# Editing a minibinder against a Paraburkholderia GCN5-related N-acetyltransferase

The binder covers a surface of this acetyltransferase where an exposed strand near the N-terminus runs beside a helix. The strand offers backbone hydrogen bonds, and the helix presents a mix of nonpolar and acidic side chains.

Target sequence: MESTDFVNLKLRPCGPGDEAILLRILKPSTALRAQGYELLGDVVQFGQHDTQLANAMLAFADGVPIGVLNIDRRPTEWRITALHIDLDHRGKGYGSLLLIAVQDEAQLAKVSVSAILERGNPAVRLFIKHGFTIATETDVEVLLKWRAPAR

Starting 70-residue minibinder: MLSLEEAEEKGEKNLREFLPFLQSEEAKDRYIEVDLSLKNNKLSQRIKVYPKDNIKGKPLKEFYYERLLK

Backbone model:
Amino acid sequence: MESTDFVNLKLRPCGPGDEAILLRILKPSTALRAQGYELLGDVVQFGQHDTQLANAMLAFADGVPIGVLNIDRRPTEWRITALHIDLDHRGKGYGSLLLIAVQDEAQLAKVSVSAILERGNPAVRLFIKHGFTIATETDVEVLLKWRAPAR
Amino acid sequence: MLSLEEAEEKGEKNLREFLPFLQSEEAKDRYIEVDLSLKNNKLSQRIKVYPKDNIKGKPLKEFYYERLLK
């Protein structure tokens, strides 16, 4: 993260009327995939199965929606089910800021964090940079896991 | 004036108090807004909790957290 940059994000819950914003943010991210993750363009079926948009947070930079974060918080493990930055706003530290915030909260909650990404997804590098490790890798998917280091 | 260590400890205490709230039944009936910032390697997080039917008023609760990333 660049020390001279100032990054400020406001997160709010997704709500009725956010469907077009969600489609725009999520579609370009999946369009970078060779296949599979461009599933029918249906914003309500992230990753082919189920995503509860009502629990997702929209991230805004200077009033402009730039990303989506969704976390399934299980008792001992938080699963990041969505961490997407709009293509036009990548390379500005937004994904790192969101991920660091999740990791700080998970550390204090004493839970692990996990994510499943398509193999070849460039976001895998972001997760590895922030201390995630590959727990399982198939031809299609990568399971990433993280737990805060012991103090 | 608080030292960096003291400010980080206070922020951790504030956020640790917030996490049990996130897991409570009360949180399911609330609107939660988060302000995140990073400036000069200092991460700041402010969490505001509102009634779902009045998000333009004063928040019911606020939690503040900050720490240096290095």

Every structure and outcome here comes from computation, with no measured affinity behind it. Each round edits the parent, the best design so far. Edited residues always belong to the binder.

## Round 1: glutamate in place of Leu19, threonine in place of Ile32 and Ser37

Leu19 rests against target Leu108 and Ala109, Ile32 grazes the target's strand, and Ser37 meets target Asn8. The variant scores level with the parent, which stays. Glu19 shifts to target Trp78, while Thr37 touches target Phe6 and hydrogen-bonds to Asn8, so gains along the strand may offset lost helix packing.

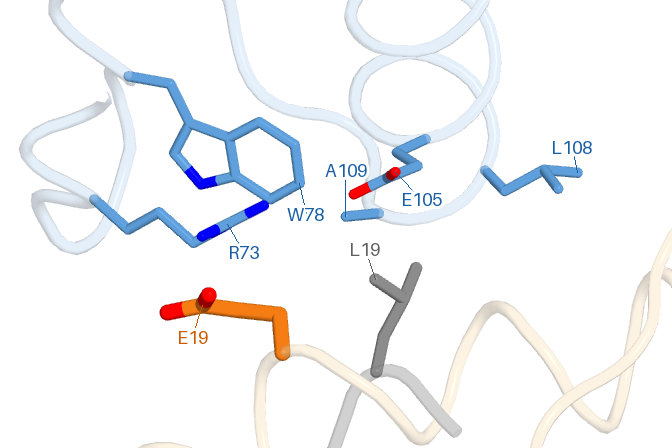
Glutamate in place of Leu19, near target Trp78, Leu108 and Ala109, with the old side chain gray, the new one orange and target residues blue. Throughout, dashed lines are the polar contacts of just the one model drawn; only those that persist from model to model count as bonds in the text.

## Round 2: methionine in place of Tyr31, arginine in place of Leu38, valine in place of Tyr65

Tyr31 contacts target Pro13, Leu38 touches target Met1 and pairs backbones with Val7, and Tyr65 hydrogen-bonds to target Asp104. This combination is predicted to bind worse. The Pro13 and Val7 contacts survive, but those with Met1 and Asp104 disappear. Valine's short reach, or arginine's charge in nonpolar surroundings, could be responsible.

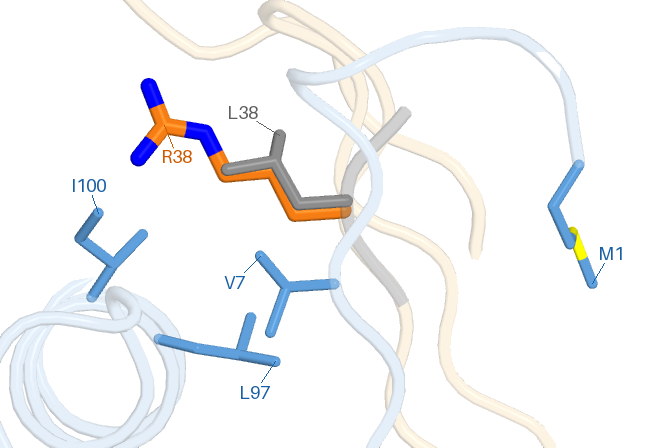
Arginine in place of Leu38, near target Met1, Val7, Leu97 and Ile100.

## Round 3: lysine in place of Glu5

Glu5, in the binder's helix, makes no lasting target contact. The prediction is essentially unchanged. Lysine makes none either, and is probably too distant for its charge to matter.

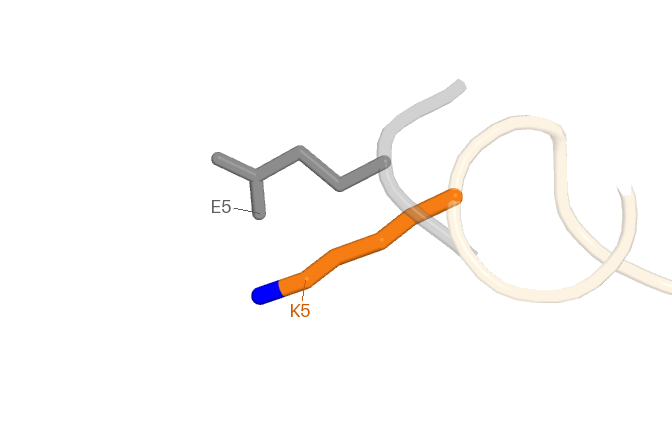
Lysine in place of Glu5, with no target residue close enough to draw.

## Round 4: asparagine in place of Ser37

Ser37, on the binder's first strand, lies against target Asn8. The edit is computed to be neutral. Asparagine only brushes the target, but binder Asp35 and the Leu36 backbone gain hydrogen bonds to Asn8, perhaps compensating.

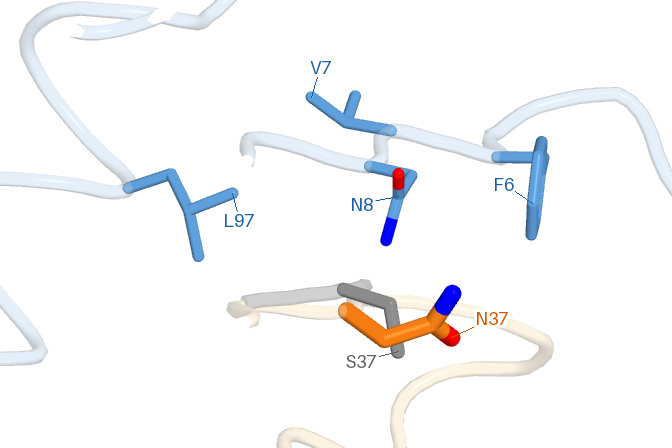
Asparagine in place of Ser37, near target Phe6, Val7 and Asn8.

## Round 5: valine in place of Leu38

Leu38 touches target Met1 and pairs with Val7. Valine scores about the same. It keeps the backbone bond and trades Met1 for target Leu97, suggesting that a smaller hydrophobic residue suffices.

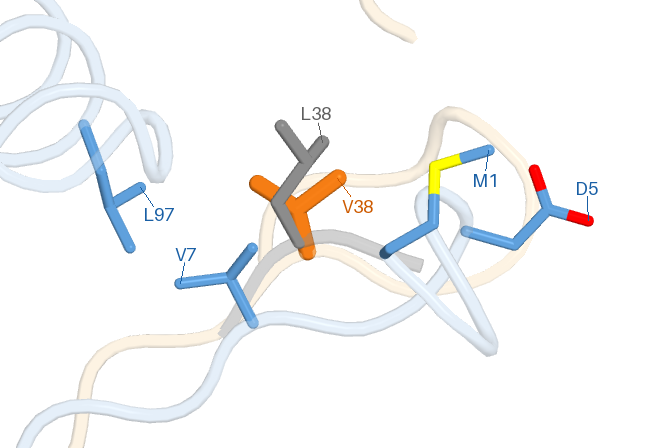
Valine in place of Leu38, near target Met1, Val7 and Leu97.

## Round 6: lysine in place of Glu9, tyrosine in place of Phe18, phenylalanine in place of Tyr65

Of the three, only Tyr65 steadily engages the target, at Asp104. Predicted binding holds steady. Lys9 stays clear, Tyr18 skims target Glu105, and Phe65, lacking a hydroxyl, loses the hydrogen bond. That bond seems dispensable in this setting.

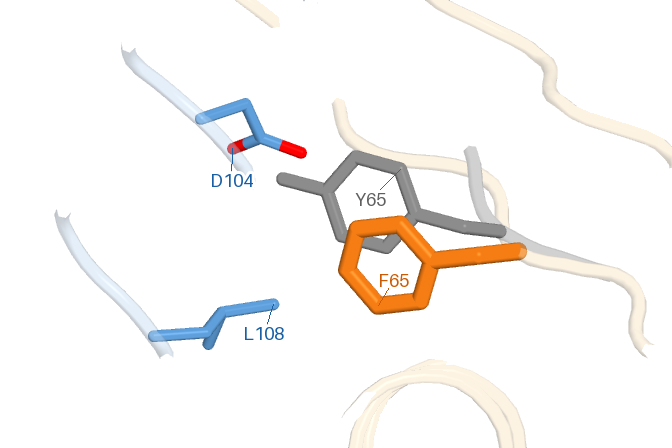
Phenylalanine in place of Tyr65, near target Asp104 and Leu108.

## Round 7: tryptophan in place of Leu36

Leu36 pairs backbones with target Leu9 and nestles among target Leu11, Leu97 and Ala101. The variant is expected to bind much like the parent. The larger ring also reaches target Leu69 and Leu98, but the binder's Leu43 and its own Leu69 each lose a helix contact, possibly cancelling the gain.

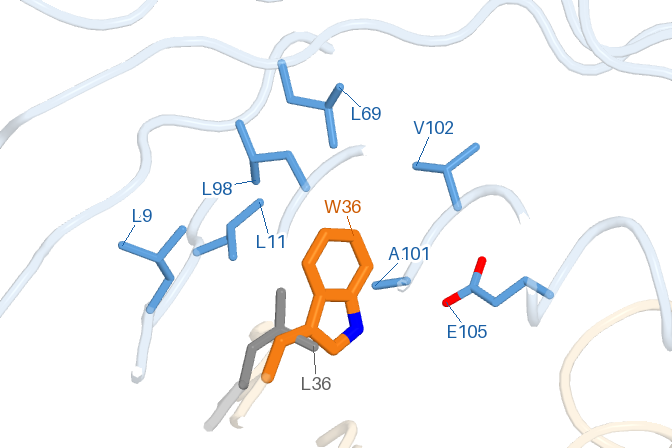
Tryptophan in place of Leu36, near target Leu11, Leu69, Leu98 and Ala101.

## Round 8: glycine in place of Leu15, phenylalanine in place of Tyr31, alanine in place of Leu38

Leu15 leans on target Glu105 and Leu108, Tyr31 on target Pro13, and Leu38 on target Met1. The result is a far poorer predicted binder. Phe31 adds target Arg12, but Gly15 hardly reaches Leu108 and Ala38 keeps only its backbone bond. Lost hydrophobic packing is a likely cause, and glycine may also loosen the binder's helix.

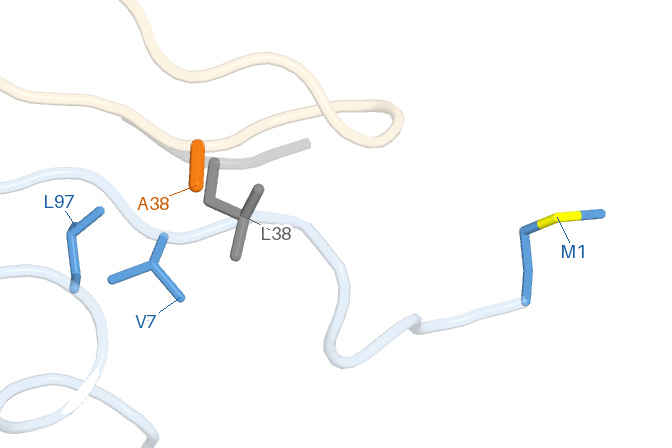
Alanine in place of Leu38, near target Met1, Val7 and Leu97.

## Round 9: phenylalanine in place of Tyr31, aspartate in place of Glu33, valine in place of Leu36

Tyr31 meets target Pro13, Glu33 meets target Lys10, and Leu36 sits between the target's strand and helix. Together the edits are computed to be unfavorable. Phe31 again adds target Arg12, Asp33 leaves Lys10, and Val36 touches target Leu9 and Leu97 but misses Leu11 and Ala101. The shorter side chains may fit less snugly, though no edit is isolated.

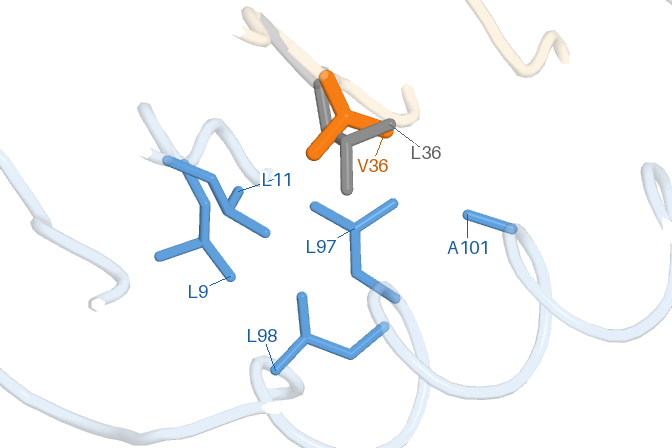
Valine in place of Leu36, near target Leu9, Leu11, Leu97 and Ala101.

## Round 10: valine in place of Lys39

Lys39 lies against target Phe6. The edit makes no clear difference to predicted binding. Valine retains the contact, which apparently needs no positive charge.

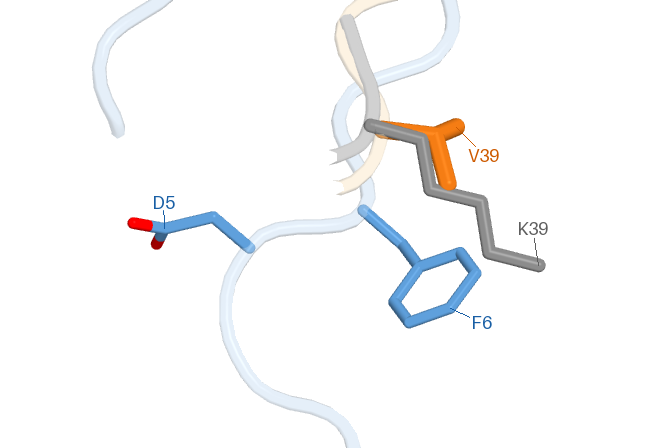
Valine in place of Lys39, near target Asp5 and Phe6.

## Round 11: valine in place of Ile32, proline in place of Asp35, tyrosine in place of Leu38

Ile32 and Asp35 lightly touch the target's strand, while Leu38 contacts target Met1 and Val7. The variant scores far below the parent. It cannot be placed reliably on the target, so there are no contacts to interpret. Proline may distort the pairing strand, or tyrosine may crowd its site.

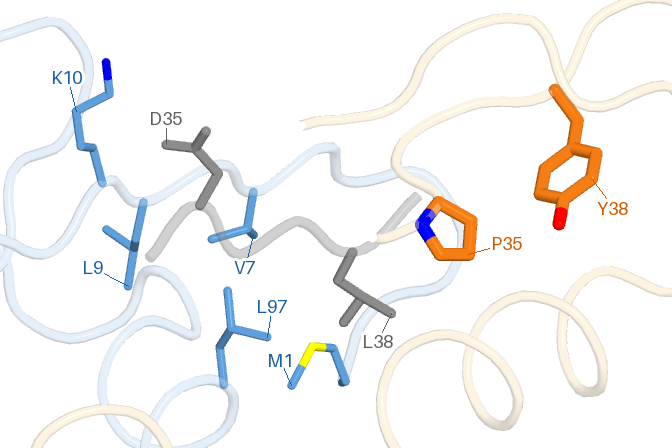
Tyrosine in place of Leu38 and proline in place of Asp35, overlaid on the parent's pose near target Val7, Leu9 and Lys10.

## Round 12: glycine in place of Lys39

Lys39 has target Phe6 as its partner. Glycine proves a comparable predicted binder. The Phe6 contact fades, while binder Glu33 gains a salt bridge to target Lys10, suggesting that the loss is easily absorbed.

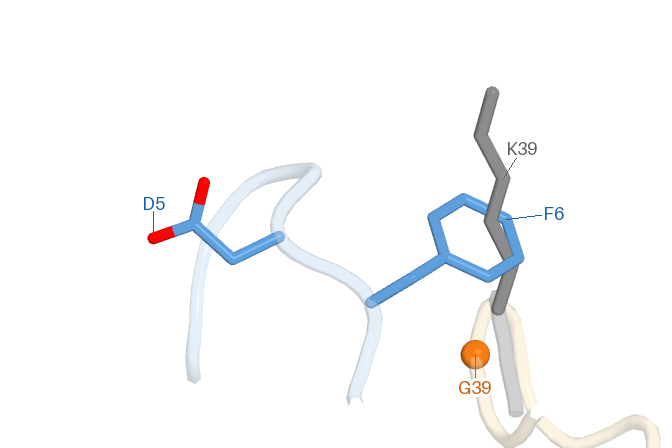
Glycine in place of Lys39, near target Asp5 and Phe6.

## Round 13: glutamine in place of Glu33

Glu33 rests on target Lys10. The variant scores on a par with the parent, still the starting design. Glutamine merely grazes target Leu11, so the Lys10 contact appears to contribute little alone.

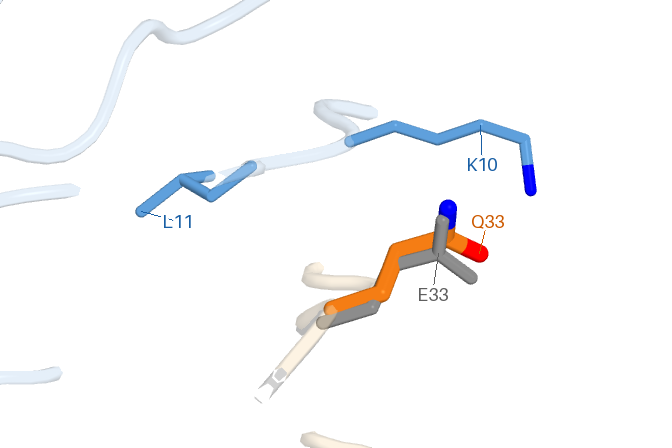
Glutamine in place of Glu33, near target Lys10 and Leu11.

## Round 14: lysine in place of Val34, isoleucine in place of Leu36, methionine in place of Gln45

Val34 pairs backbones with target Leu11, Leu36 fills its nonpolar pocket, and Gln45, on the second strand, skims target Ala101 and Glu105. This design is predicted to bind better and becomes the parent. Lys34 keeps the pairing and forms a salt bridge with Glu105, despite the like charge of target Arg73 nearby. Ile36 preserves the pocket contacts, and Met45 settles onto Ala101. Both charge pairing and added packing plausibly help.

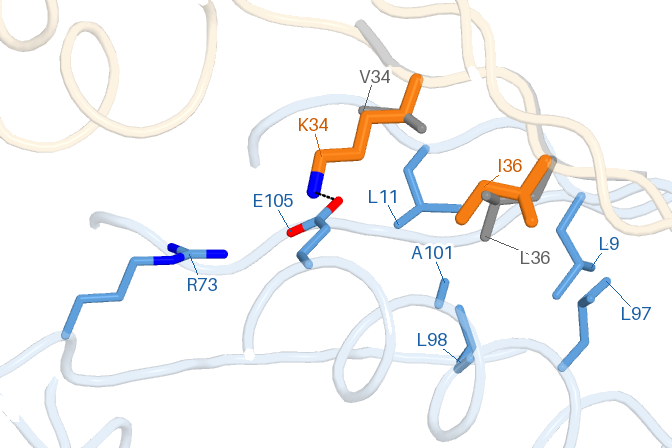
Isoleucine in place of Leu36 and lysine in place of Val34, near target Leu11, Arg73, Ala101 and Glu105.

## Round 15: aspartate in place of Glu12, methionine in place of Gln23, valine in place of Ile36

Glu12 touches target Leu108 and forms a salt bridge with target Arg151, Gln23 brushes target Trp78, and Ile36 occupies the pocket. The computed effect is negligible. Asp12 loses the bridge and Val36 loses target Leu11 and Ala101, but Met23 reaches target Arg73, perhaps making up the difference.

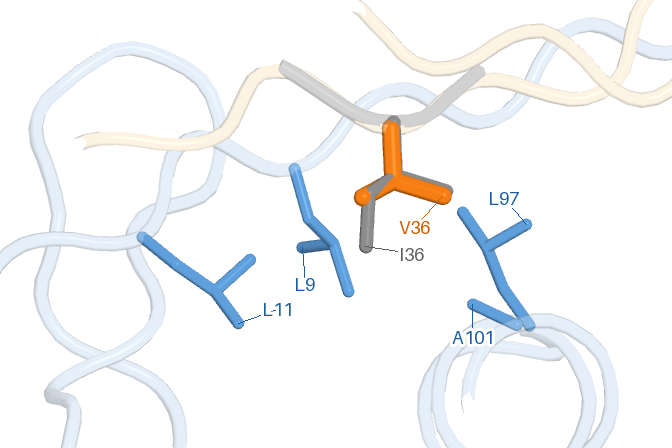
Valine in place of Ile36, near target Leu11, Leu97 and Ala101.

## Round 16: glutamate in place of Arg16 and Asp35, lysine in place of Glu62

Arg16 sits near the similarly charged target Arg151, Asp35 bonds with target Asn8 and Lys10, and Glu62 has no steady target partner. The variant is expected to be a stronger binder, and all three edits carry forward. Glu16 lies against target Leu108, Glu35 keeps the Asn8 hydrogen bond and rests along Asn8 and Lys10, and Lys62 stays clear. Relieved repulsion and closer packing may outweigh binder Glu12 losing its bridge to Arg151.

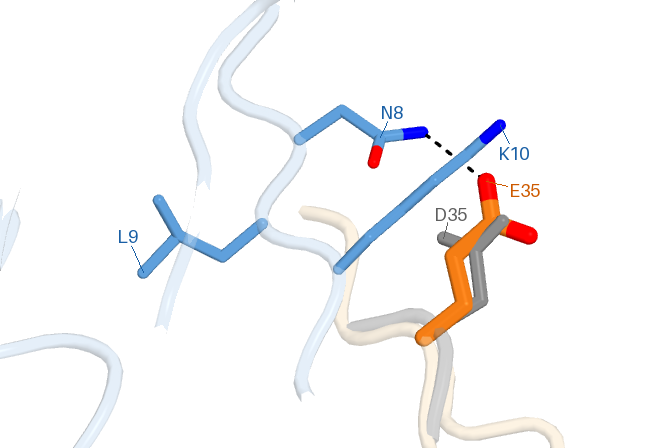
Glutamate in place of Asp35, near target Asn8, Leu9 and Lys10.

## Round 17: glutamate in place of Pro20

Pro20 lies in the binder's helix, without lasting target contact. The edit is computed to be favorable and is kept. Glu20 has no steady contact either, but binder Glu12 regains target Leu108, and binder Leu15 and Leu19 meet target Glu105. Proline interrupts helical hydrogen bonding, so replacing it may let the helix seat better.

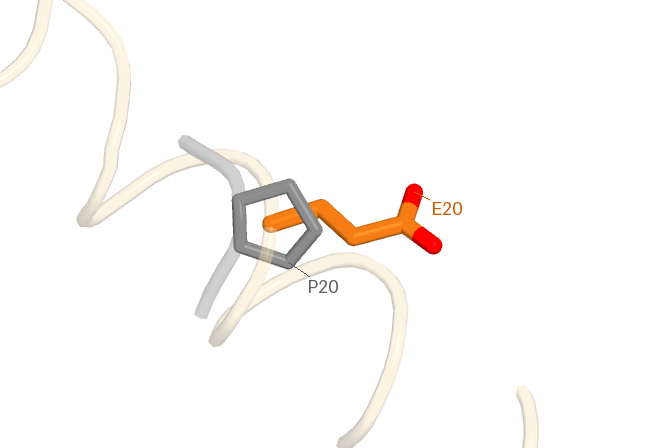
Glutamate in place of Pro20, with no target residue close enough to draw.

## Round 18: methionine in place of Leu38, glutamine in place of Tyr65, phenylalanine in place of Leu69

Leu38 pairs with target Val7, Tyr65 bonds to target Asp104, and Leu69, in a loop, touches target Ile100. The variant scores below the parent and is set aside. Met38 adds target Met1, Leu97 and Ile100, Phe69 retains Ile100, and Gln65 scarcely reaches Asp104. Losing the aromatic ring at position 65 may be the cost, consistent with the earlier valine and phenylalanine variants.

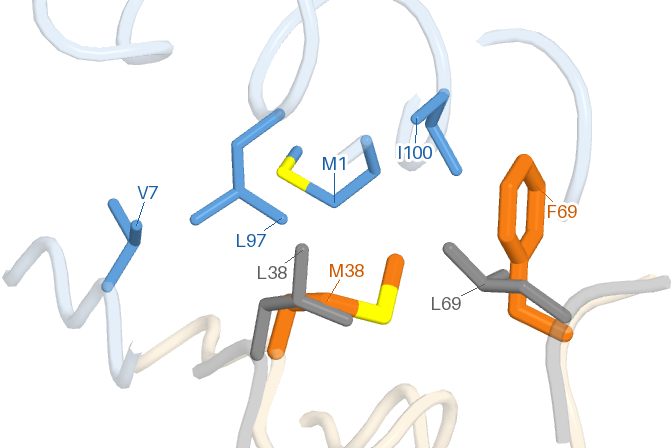
Methionine in place of Leu38 and phenylalanine in place of Leu69, near target Met1, Val7, Leu97 and Ile100.

## The final design

The best design comes from round 17 and is a far better predicted binder than the start. It carries Glu16, Glu20, Lys34, Glu35, Ile36, Met45 and Lys62.

Final sequence: MLSLEEAEEKGEKNLEEFLEFLQSEEAKDRYIEKEISLKNNKLSMRIKVYPKDNIKGKPLKKFYYERLLK

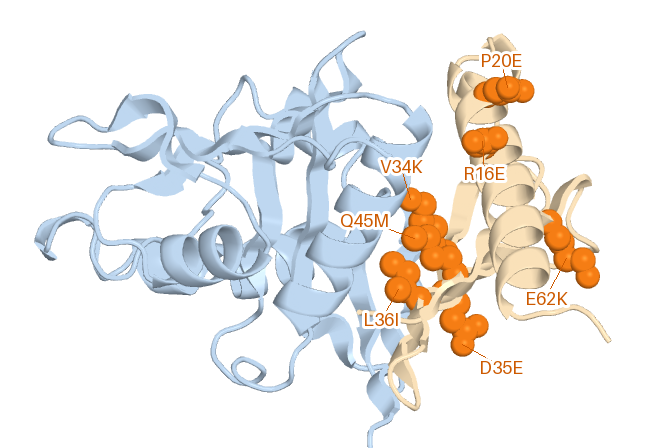
The final complex, with the target pale blue, the binder pale orange and side chains that differ from the start as orange spheres.

## What this target wants from a binder

The predictions favor a strand whose positions 34, 36 and 38 pair backbones with target Leu11, Leu9 and Val7. Position 36 suits a hydrophobic side chain, of fairly flexible size, facing target Leu97 and Ala101, and position 38 suits leucine or valine. Lysine at 34, glutamate at 35 and methionine at 45 engage target Glu105, Asn8 and Ala101 respectively, though each is favored only as part of a group of edits.

They also favor a helix without proline at 20, with leucines at 15 and 19 over target Leu108 and, tentatively, no positive charge at 16. Binder Tyr65 and Arg67 hold target Asp104, while binder Leu43 and Leu69 cover target Ile100. Binder positions 5, 33, 37 and 39 tolerate the single edits tried.

The poorer predicted binders all combine several edits, so their warnings are provisional: avoid proline in the pairing strand, stripping the side chains at 15 and 38, arginine or tyrosine at 38, and removing the ring at 65.